User: The target is a DDE-type integrase/transposase/recombinase from Burkholderia.

Target sequence: MPDEKRSFVAEHAGSIWYGDVLHGPTLLLNGRRRKVYLVSLMDDASRLIAHSAFCLSENALEIEGVLKQALMRRGIPGKLVVDNGSAYRSATLQGICARLGIRLVHCQPYQPTSKGKLERWHRTLRSLFLAELDTTHIRELGDLNARLWAWIETIYHQSRHSALGEHTPLSRYQQ

Starting minibinder: MTLREAIRRFRRYSRELLEANAAEDGSRESRRRVRRAARRYLRALDRLLADPDLDEVRFFFGQ

Co-folded model of the target and the binder:
Amino acid sequence: MPDEKRSFVAEHAGSIWYGDVLHGPTLLLNGRRRKVYLVSLMDDASRLIAHSAFCLSENALEIEGVLKQALMRRGIPGKLVVDNGSAYRSATLQGICARLGIRLVHCQPYQPTSKGKLERWHRTLRSLFLAELDTTHIRELGDLNARLWAWIETIYHQSRHSALGEHTPLSRYQQ
Amino acid sequence: MTLREAIRRFRRYSRELLEANAAEDGSRESRRRVRRAARRYLRALDRLLADPDLDEVRFFFGQ
């Protein structure tokens, strides 16, 4: 008989993070058309965004920067789950995880592990943040990120999330 | 608009957006209300971030 599937959902907040990159819009930044990428780290149990930032690429340096900020703000997870992309295979990222005792797990292609949670985060961001953003006020990357960070902290983290019952990401994270 | 008024508007529209999110039930009308509230919130945020005396606000938002 097959064993019951074990849940990999963390029993408490802060123990498992998922990382992903959303391909964002092309914006006029400093007079040039630049595609932006949203690099995000999300706590599995609470859906809290440990950190997220718009970047001008999805390479390893950008991912490492977001990870360092998330660690500074939220502490050190036991596990970090990312896709199998080459940006997540950098020696620097692996070294950070090894030094801090973070188990770095690469999802296999086409595995539907955390895909639904991250897809929902990206859908929420597209429909409630990007769709309503007035890009005439966005002239450099810092303008975009200041608005993203305000929205994450004042709205997303404090909104009731249907997957969390009566909790918000912030209230679930603080349990 | 004064800085005090900009802060008051941002706080008001933050609360209204949180309330609209909490009342969202999947209907077309409730989603429209959320979008309208989000637009007002973002306009209030734009005014707040445009004020040169608000560099400290960027600090609180994790810049």
């Amino acid at each position: 008989m097959p064993d019951e599937k074990r849940s990999f959902v963390a029993e408490h907040a802060g123990s498992i993070w998922y990382g992903d990159v959303l391909h964002g819009p092309t914006l006029l930044l400093n007079g040039r058309r630049r595609k932006v990428y949203l690099v995000s780290l999300m706590d599995d149990a609470s859906r809290l965004i440990a950190h997220s930032a718009f970047c001008l690429s999805e390479n390893a340096l950008e991912i490492e920067g977001v990870l360092k900020q998330a660690l500074m703000r939220r502490g050190i997870p036991g596990k970090l789950v990312v896709d199998n992309g080459s940006a997540y295979r950098s020696a620097t990222l692996q070294g950070i995880c090894a030094r801090l005792g973070i188990r770095l797990v690469h999802c296999q292609p086409y595995q539907p592990t955390s895909k639904g949670k991250l897809e929902r985060w990206h859908r929420t961001l597209r429909s409630l943040f990007l769709a309503e953003l007035d890009t005439t006020h966005i002239r450099e990357l810092g303008d975009l990120n200041a608005r993203l960070w305000a929205w994450i902290e004042t709205i997303y983290h404090q909104s009731r999330h249907s997957a969390l019952g009566e909790h918000t990401p912030l209230s679930r994270y603080q349990q | 608009m004064t800085l005090r008024e900009a802060i008051r508007r941002f706080r008001r529209y933050s609360r209204e957006l949180l309330e609209a999110n909490a009342a969202e039930d999947g209907s077309r009308e409730s989603r429209r209300r959320v979008r309208r509230a989000a637009r007002r919130y973002l306009r209030a945020l734009d005014r707040l971030l445009a004020d040169p005396d608000l560099d400290e606000v960027r600090f609180f938002f994790g810049q």

Reply: All structures and all shifts in binding described here are computed predictions that no measurement has confirmed.

User: The first round puts alanine in place of the binder's Asp46. What happens?

Reply: Asp46, on helix 2, forms a salt bridge with the target's Arg147 and rests against His137, but lies near the like-charged Asp134. Predicted binding is unchanged, so the starting design remains the reference, the best so far on which each edit is made. Alanine only grazes Arg147; losing an attraction and a repulsion together may cancel out.

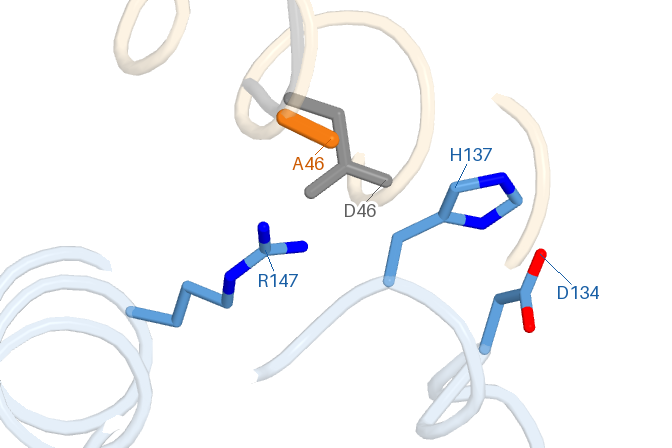
Alanine in place of Asp46, with the old side chain gray, the new one orange, and target residues Asp134, His137 and Arg147 blue. Only one of the repeated predictions is pictured each time, with dashes for its possible hydrogen bonds; the discussion ignores those that don't recur across predictions.

User: What about leucine in place of Phe10?

Reply: This ring on the binder's helix 1 lies against the target's Thr154. Predicted binding is greatly reduced. The variant has no reliable placement on the target, which suggests that the smaller, branched leucine cannot replace the ring's broad packing surface.

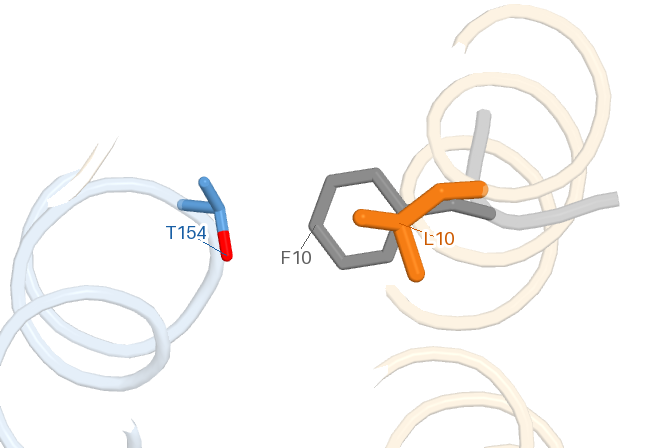
Leucine in place of Phe10, with the target's Thr154.

User: And lysine in place of Arg35?

Reply: Arg35, on binder helix 2, just brushes the target's Glu132. The edit leaves predicted binding unchanged and is not kept. Lysine forms a salt bridge with Glu132, while the binder's Gln63 loses contact with the target's Trp149. The new charge pair may add little because water competes for both partners.

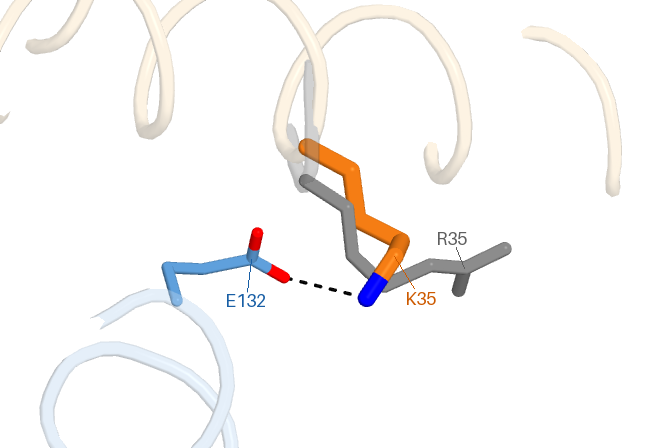
Lysine in place of Arg35, with the target's Glu132.

User: What does phenylalanine in place of Tyr41 do?

Reply: From binder helix 2, Tyr41 packs against the target's Trp151 and Ile155 and hydrogen-bonds to Thr154 and the backbone of Ala150. Predicted binding is reduced, and the binder's position becomes uncertain. Phenylalanine lacks only the hydroxyl, so those hydrogen bonds probably help hold the ring in place.

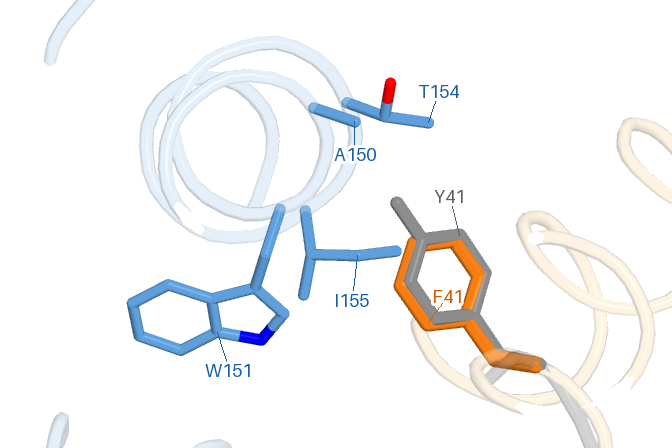
Phenylalanine in place of Tyr41, with target residues Ala150, Trp151, Thr154 and Ile155.

User: How about glutamate in place of that same Tyr41?

Reply: The tyrosine supplies both ring packing and hydrogen bonds, and with glutamate predicted binding is sharply reduced. No dependable pose emerges. Glutamate removes the ring and probably brings a charge against the target's nonpolar Trp151 and Ile155, which would explain why it fares worse than phenylalanine.

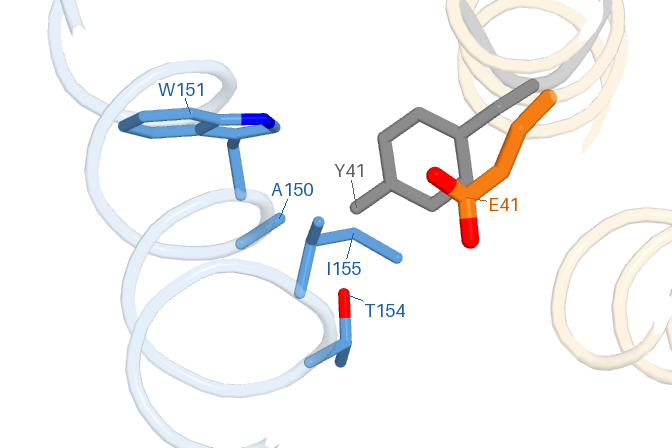
Glutamate in place of Tyr41, laid onto the reference's pose, with target residues Ala150, Trp151, Thr154 and Ile155.

User: This round pairs arginine in place of Ala38 with phenylalanine in place of Leu45. How does it go?

Reply: Both sit on binder helix 2, Ala38 against the target's Glu132 and Leu45 against its Arg147 and Ala150. Predicted binding is greatly reduced, with no trustworthy bound arrangement. Both replacements are bulkier and may crowd the helix off the target, but neither can be blamed alone.

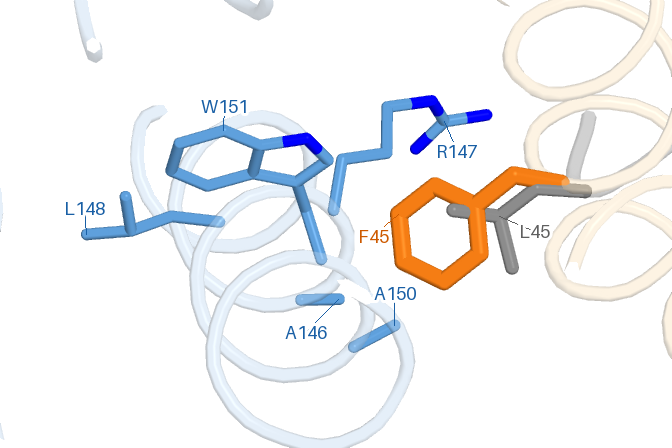
Phenylalanine in place of Leu45, laid onto the reference's pose, with target residues including Arg147, Ala150 and Trp151.

User: What of tyrosine in place of Val34, with methionine in place of Tyr41?

Reply: On binder helix 2, Val34 skims the target's Leu128, while Tyr41 engages its Ala150, Trp151, Thr154 and Ile155. The pair reduces predicted binding and leaves the pose unresolved. Methionine has neither ring nor hydroxyl, a likely cost given the earlier Tyr41 edits, though the effect of Tyr34 is not separated.

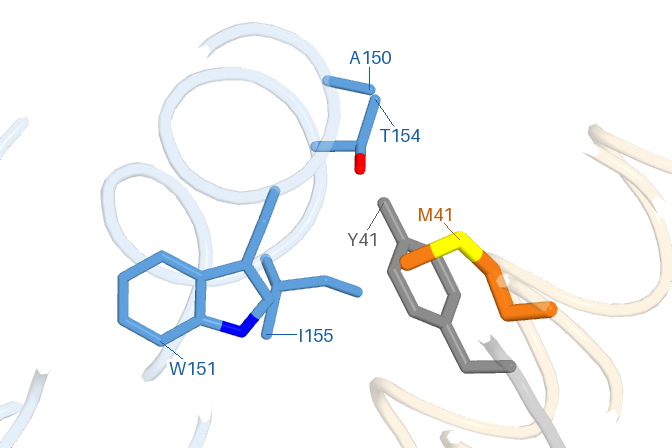
Methionine in place of Tyr41, with target residues Ala150, Trp151, Thr154 and Ile155.

User: And methionine in place of Leu17, with serine in place of Ala38?

Reply: Leu17 on binder helix 1 touches the target's Ile155, and Ala38 on helix 2 touches its Glu132. Predicted binding is improved, and this becomes the reference. Both contacts persist, and Ser38 adds a hydrogen bond to the backbone of the target's Leu128. Elsewhere, binder Phe61 leaves target Ala150 and Thr154, and binder Gln63 leaves target Trp149. Serine plausibly helps by adding a bond with little bulk, but the credit belongs to the pair.

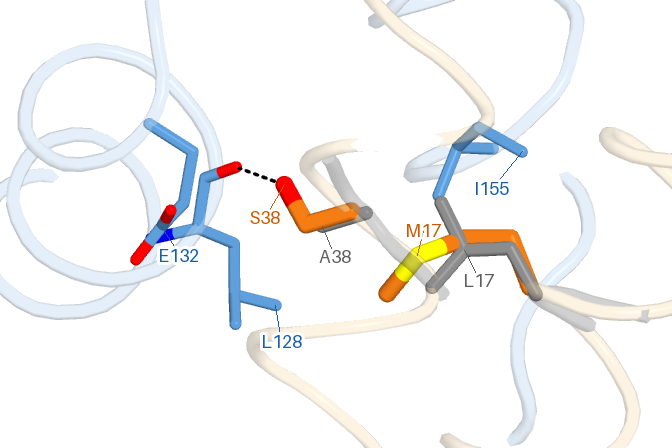
Serine in place of Ala38 and methionine in place of Leu17, with target residues Leu128, Glu132 and Ile155.

User: What happens with alanine in place of Ser14?

Reply: Ser14, on binder helix 1, lightly touches the target's Thr154 and Ile155. The edit improves predicted binding and joins the reference. Ala14 only grazes Ile155, but the binder's Met17 now also reaches the target's Leu128. Alanine may steady the helix and suit these nonpolar surroundings better than a hydroxyl.

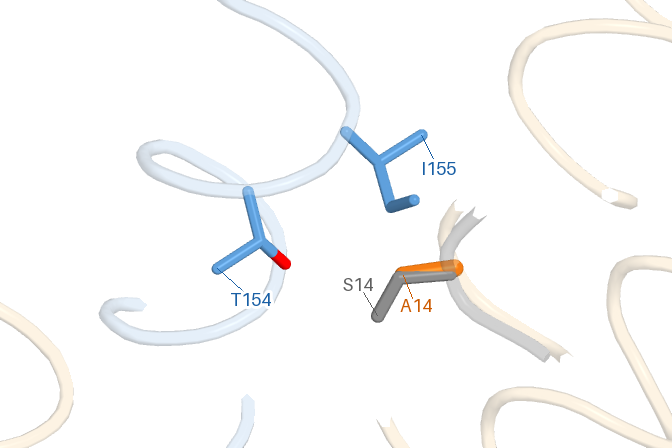
Alanine in place of Ser14, with the target's Thr154 and Ile155.

User: How about glutamate in place of Val57?

Reply: Valine here, on binder helix 3, has no lasting contact with the target. Predicted binding is improved, so Glu57 is carried forward. It forms a salt bridge with the target's Arg73. That pairing could contribute, as could simply exchanging valine for a polar residue better suited to a helix.

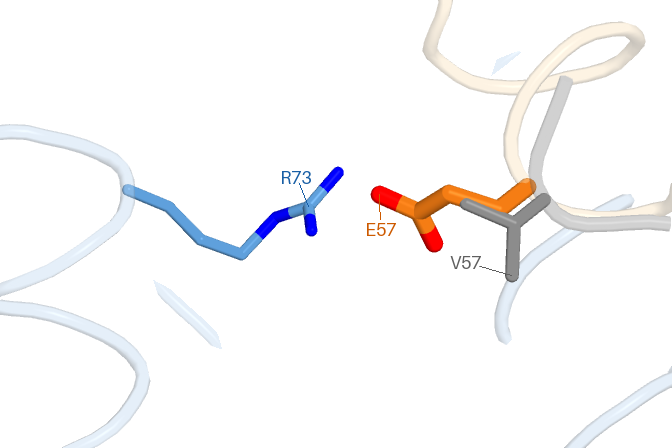
Glutamate in place of Val57, with the target's Arg73.

User: What does alanine in place of Asp46 do on this reference?

Reply: The binder's Asp46 still pairs with the target's Arg147, touches His137 and sits near Asp134. Again predicted binding is unchanged, and aspartate stays. Alanine hardly reaches Arg147, consistent with the same trade of attraction against repulsion.

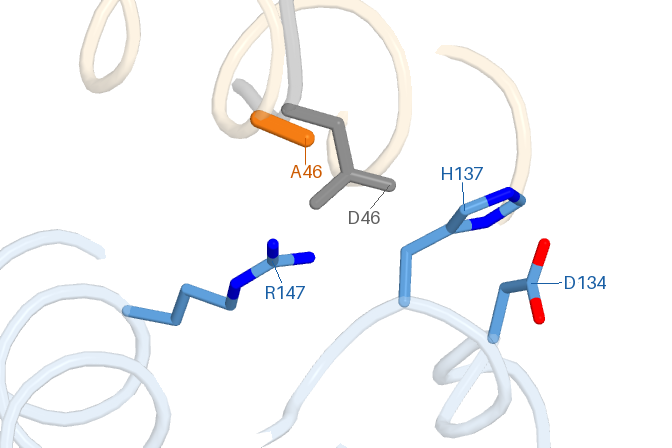
Alanine in place of Asp46, with target residues Asp134, His137 and Arg147.

User: And leucine in place of Tyr41, with glutamine in place of Phe61?

Reply: The binder's Tyr41 has its earlier contacts plus a hydrogen bond to the backbone of the target's Trp151. Phe61, on binder helix 3, now lies against the target's Arg73, Trp149 and Glu153. Predicted binding is greatly reduced, and the binder cannot be placed with confidence. Losing tyrosine's ring and hydroxyl is a likely cause, although glutamine may add to the cost.

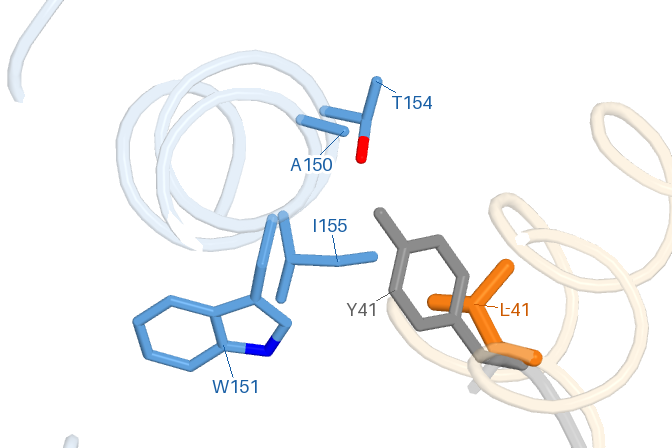
Leucine in place of Tyr41, with target residues Ala150, Trp151, Thr154 and Ile155.

User: This round has methionine in place of Leu18 and isoleucine in place of Leu42. What follows?

Reply: Leu18 on binder helix 1 meets the target's Ile155, Gln158 and Ser159; Leu42 on helix 2 meets its Phe129 and Glu132. Together the edits sharply reduce predicted binding. Met18 loses Ser159, Ile42 retains only a faint touch on Glu132, and the binder's Asn21 loses its hydrogen bond to Ser159. All these side chains at 18 and 42 are hydrophobic, so shape seems to matter at one or both sites.

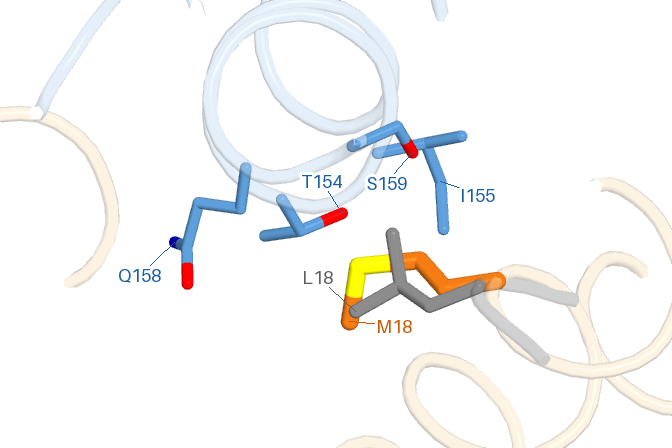
Methionine in place of Leu18, with target residues Thr154, Ile155, Gln158 and Ser159.

User: What about glycine in place of Asp53?

Reply: Asp53 lies in a binder loop without any stable target contact. Predicted binding is unchanged, and the reference stands. Glycine makes no steady contact either, and the loop apparently tolerates its flexibility.

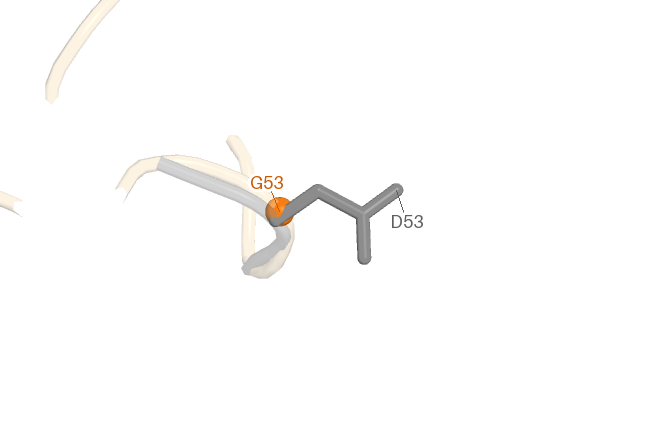
Glycine in place of Asp53, with no target residue close enough to draw.

User: And lysine in place of Ala6?

Reply: Ala6, on binder helix 1, has no regular partner on the target. Predicted binding is reduced. Lysine finds no partner either, yet the binder's Met17 and Ser38 lose their packing and hydrogen bond with target Leu128, and its Asn21 loses the bond to target Ser159. Binder Asp46 gains a hydrogen bond to target His137. The longer side chain may shift the helices, though no direct contact explains the result.

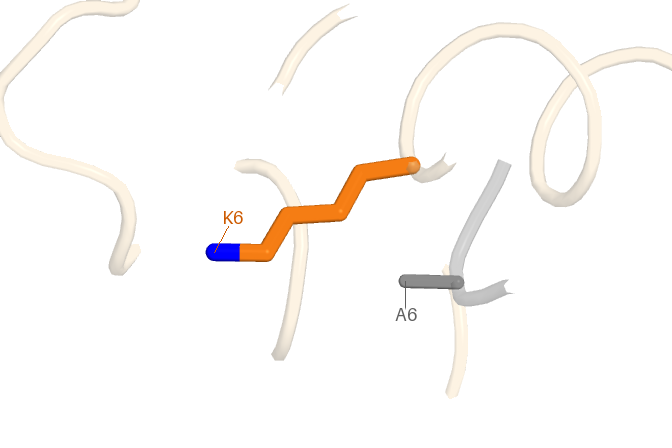
Lysine in place of Ala6, with no target residue near enough to show.

User: How does arginine in place of Tyr13 fare?

Reply: Tyr13, also on binder helix 1, does not consistently touch the target. With arginine, predicted binding is unchanged, so tyrosine stays. Arginine likewise stays clear of the target, probably the reason it matters little.

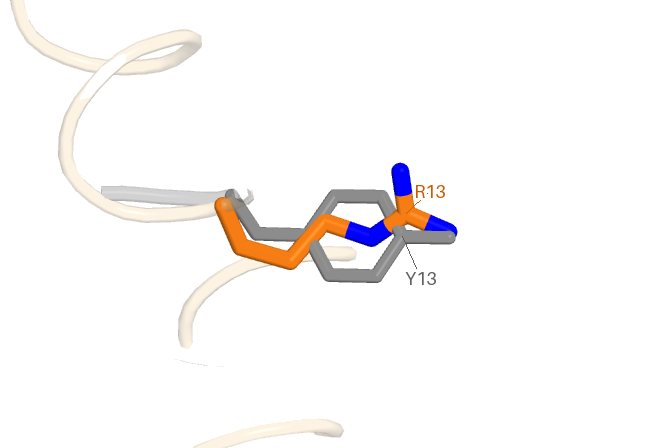
Arginine in place of Tyr13, with no target residue within drawing range.

User: What about methionine in place of Leu18 on its own?

Reply: The binder's leucine rests on the target's Ile155, Gln158 and Ser159. Predicted binding is reduced. Methionine keeps only Gln158, and the bond from binder Asn21 to Ser159 disappears again, suggesting that leucine's branched shape seats this end of helix 1. The larger loss in the paired round implies that Ile42 carries a cost too.

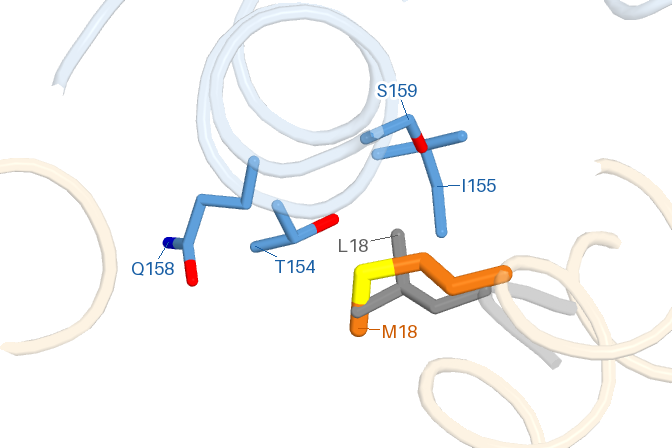
Methionine in place of Leu18, with target residues Thr154, Ile155, Gln158 and Ser159.

User: What happens with lysine in place of Glu57?

Reply: The binder's Glu57 forms the salt bridge with the target's Arg73. Reversing the charge leaves predicted binding unchanged, and glutamate is retained. Lysine has no lasting target contact, so the bridge looks dispensable. The earlier gain may owe more to replacing valine with a polar, helix-friendly residue.

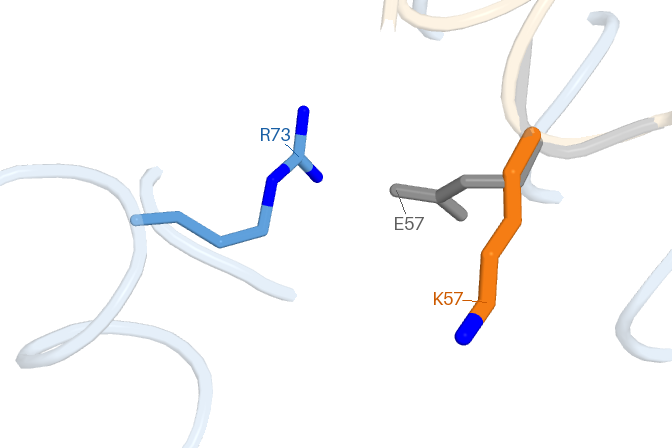
Lysine in place of Glu57, with the target's Arg73.

User: And arginine in place of Phe61?

Reply: This binder ring lies against the target's Arg73, Trp149 and Glu153. Predicted binding is unchanged, and the edit is not kept. Arginine packs only against Arg73, bringing like charges close. The contacts do not explain this tolerance.

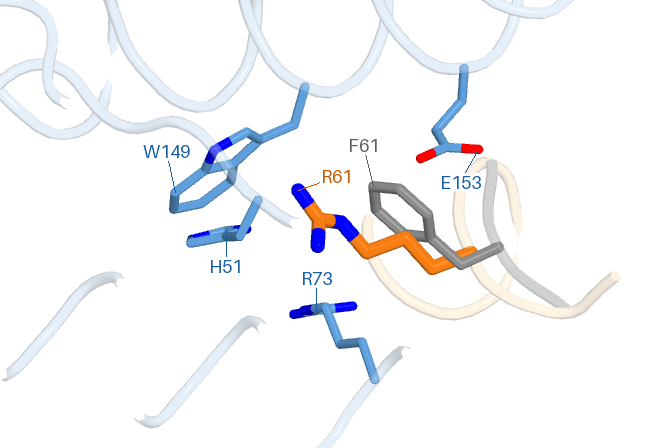
Arginine in place of Phe61, with target residues His51, Arg73, Trp149 and Glu153.

User: Which design is best overall?

Reply: It has alanine in place of Ser14, methionine in place of Leu17, serine in place of Ala38 and glutamate in place of Val57. Its predicted binding is greatly improved over the start, and its interface is modelled with confidence.

Final sequence: MTLREAIRRFRRYAREMLEANAAEDGSRESRRRVRRASRRYLRALDRLLADPDLDEERFFFGQ

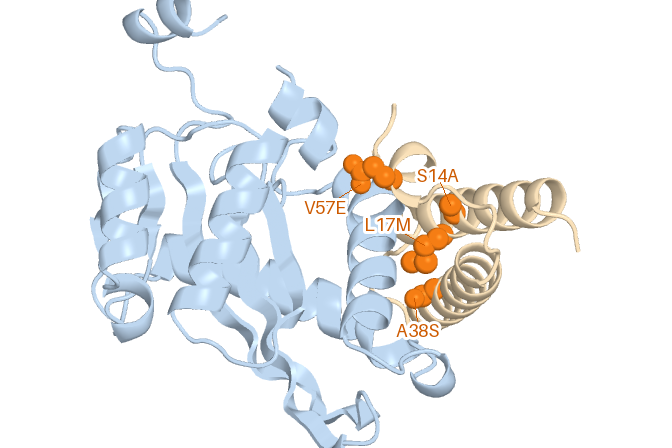
The whole final complex, with the target pale blue, the binder pale orange and side chains that differ from the start as orange spheres.

User: What does this target want from a binder?

Reply: The predictions favor tyrosine at binder position 41, with its ring against the target's Trp151 and Ile155 and hydrogen bonds to Thr154 and the nearby backbone. Around it, they favor phenylalanine at 10 against target Thr154, leucine at 18 against target Ile155, Gln158 and Ser159, and probably leucine at 42 against target Phe129 and Glu132. The binder's Asn21, Arg39, Leu45, Leu49 and Phe60 also line the modelled interface, though none is edited alone.

They also favor alanine at 14, a polar residue of either charge at 57, and methionine at 17 together with serine at 38, both reaching the target's Leu128. Salt bridges from positions 35, 46 and 57 appear to count for little, and 13, 53 and 61 tolerate the single edits tried. The predictions argue against replacing Tyr41, shrinking Phe10, reshaping the leucines at 18 and 42, enlarging 38 and 45 together, or putting lysine at 6.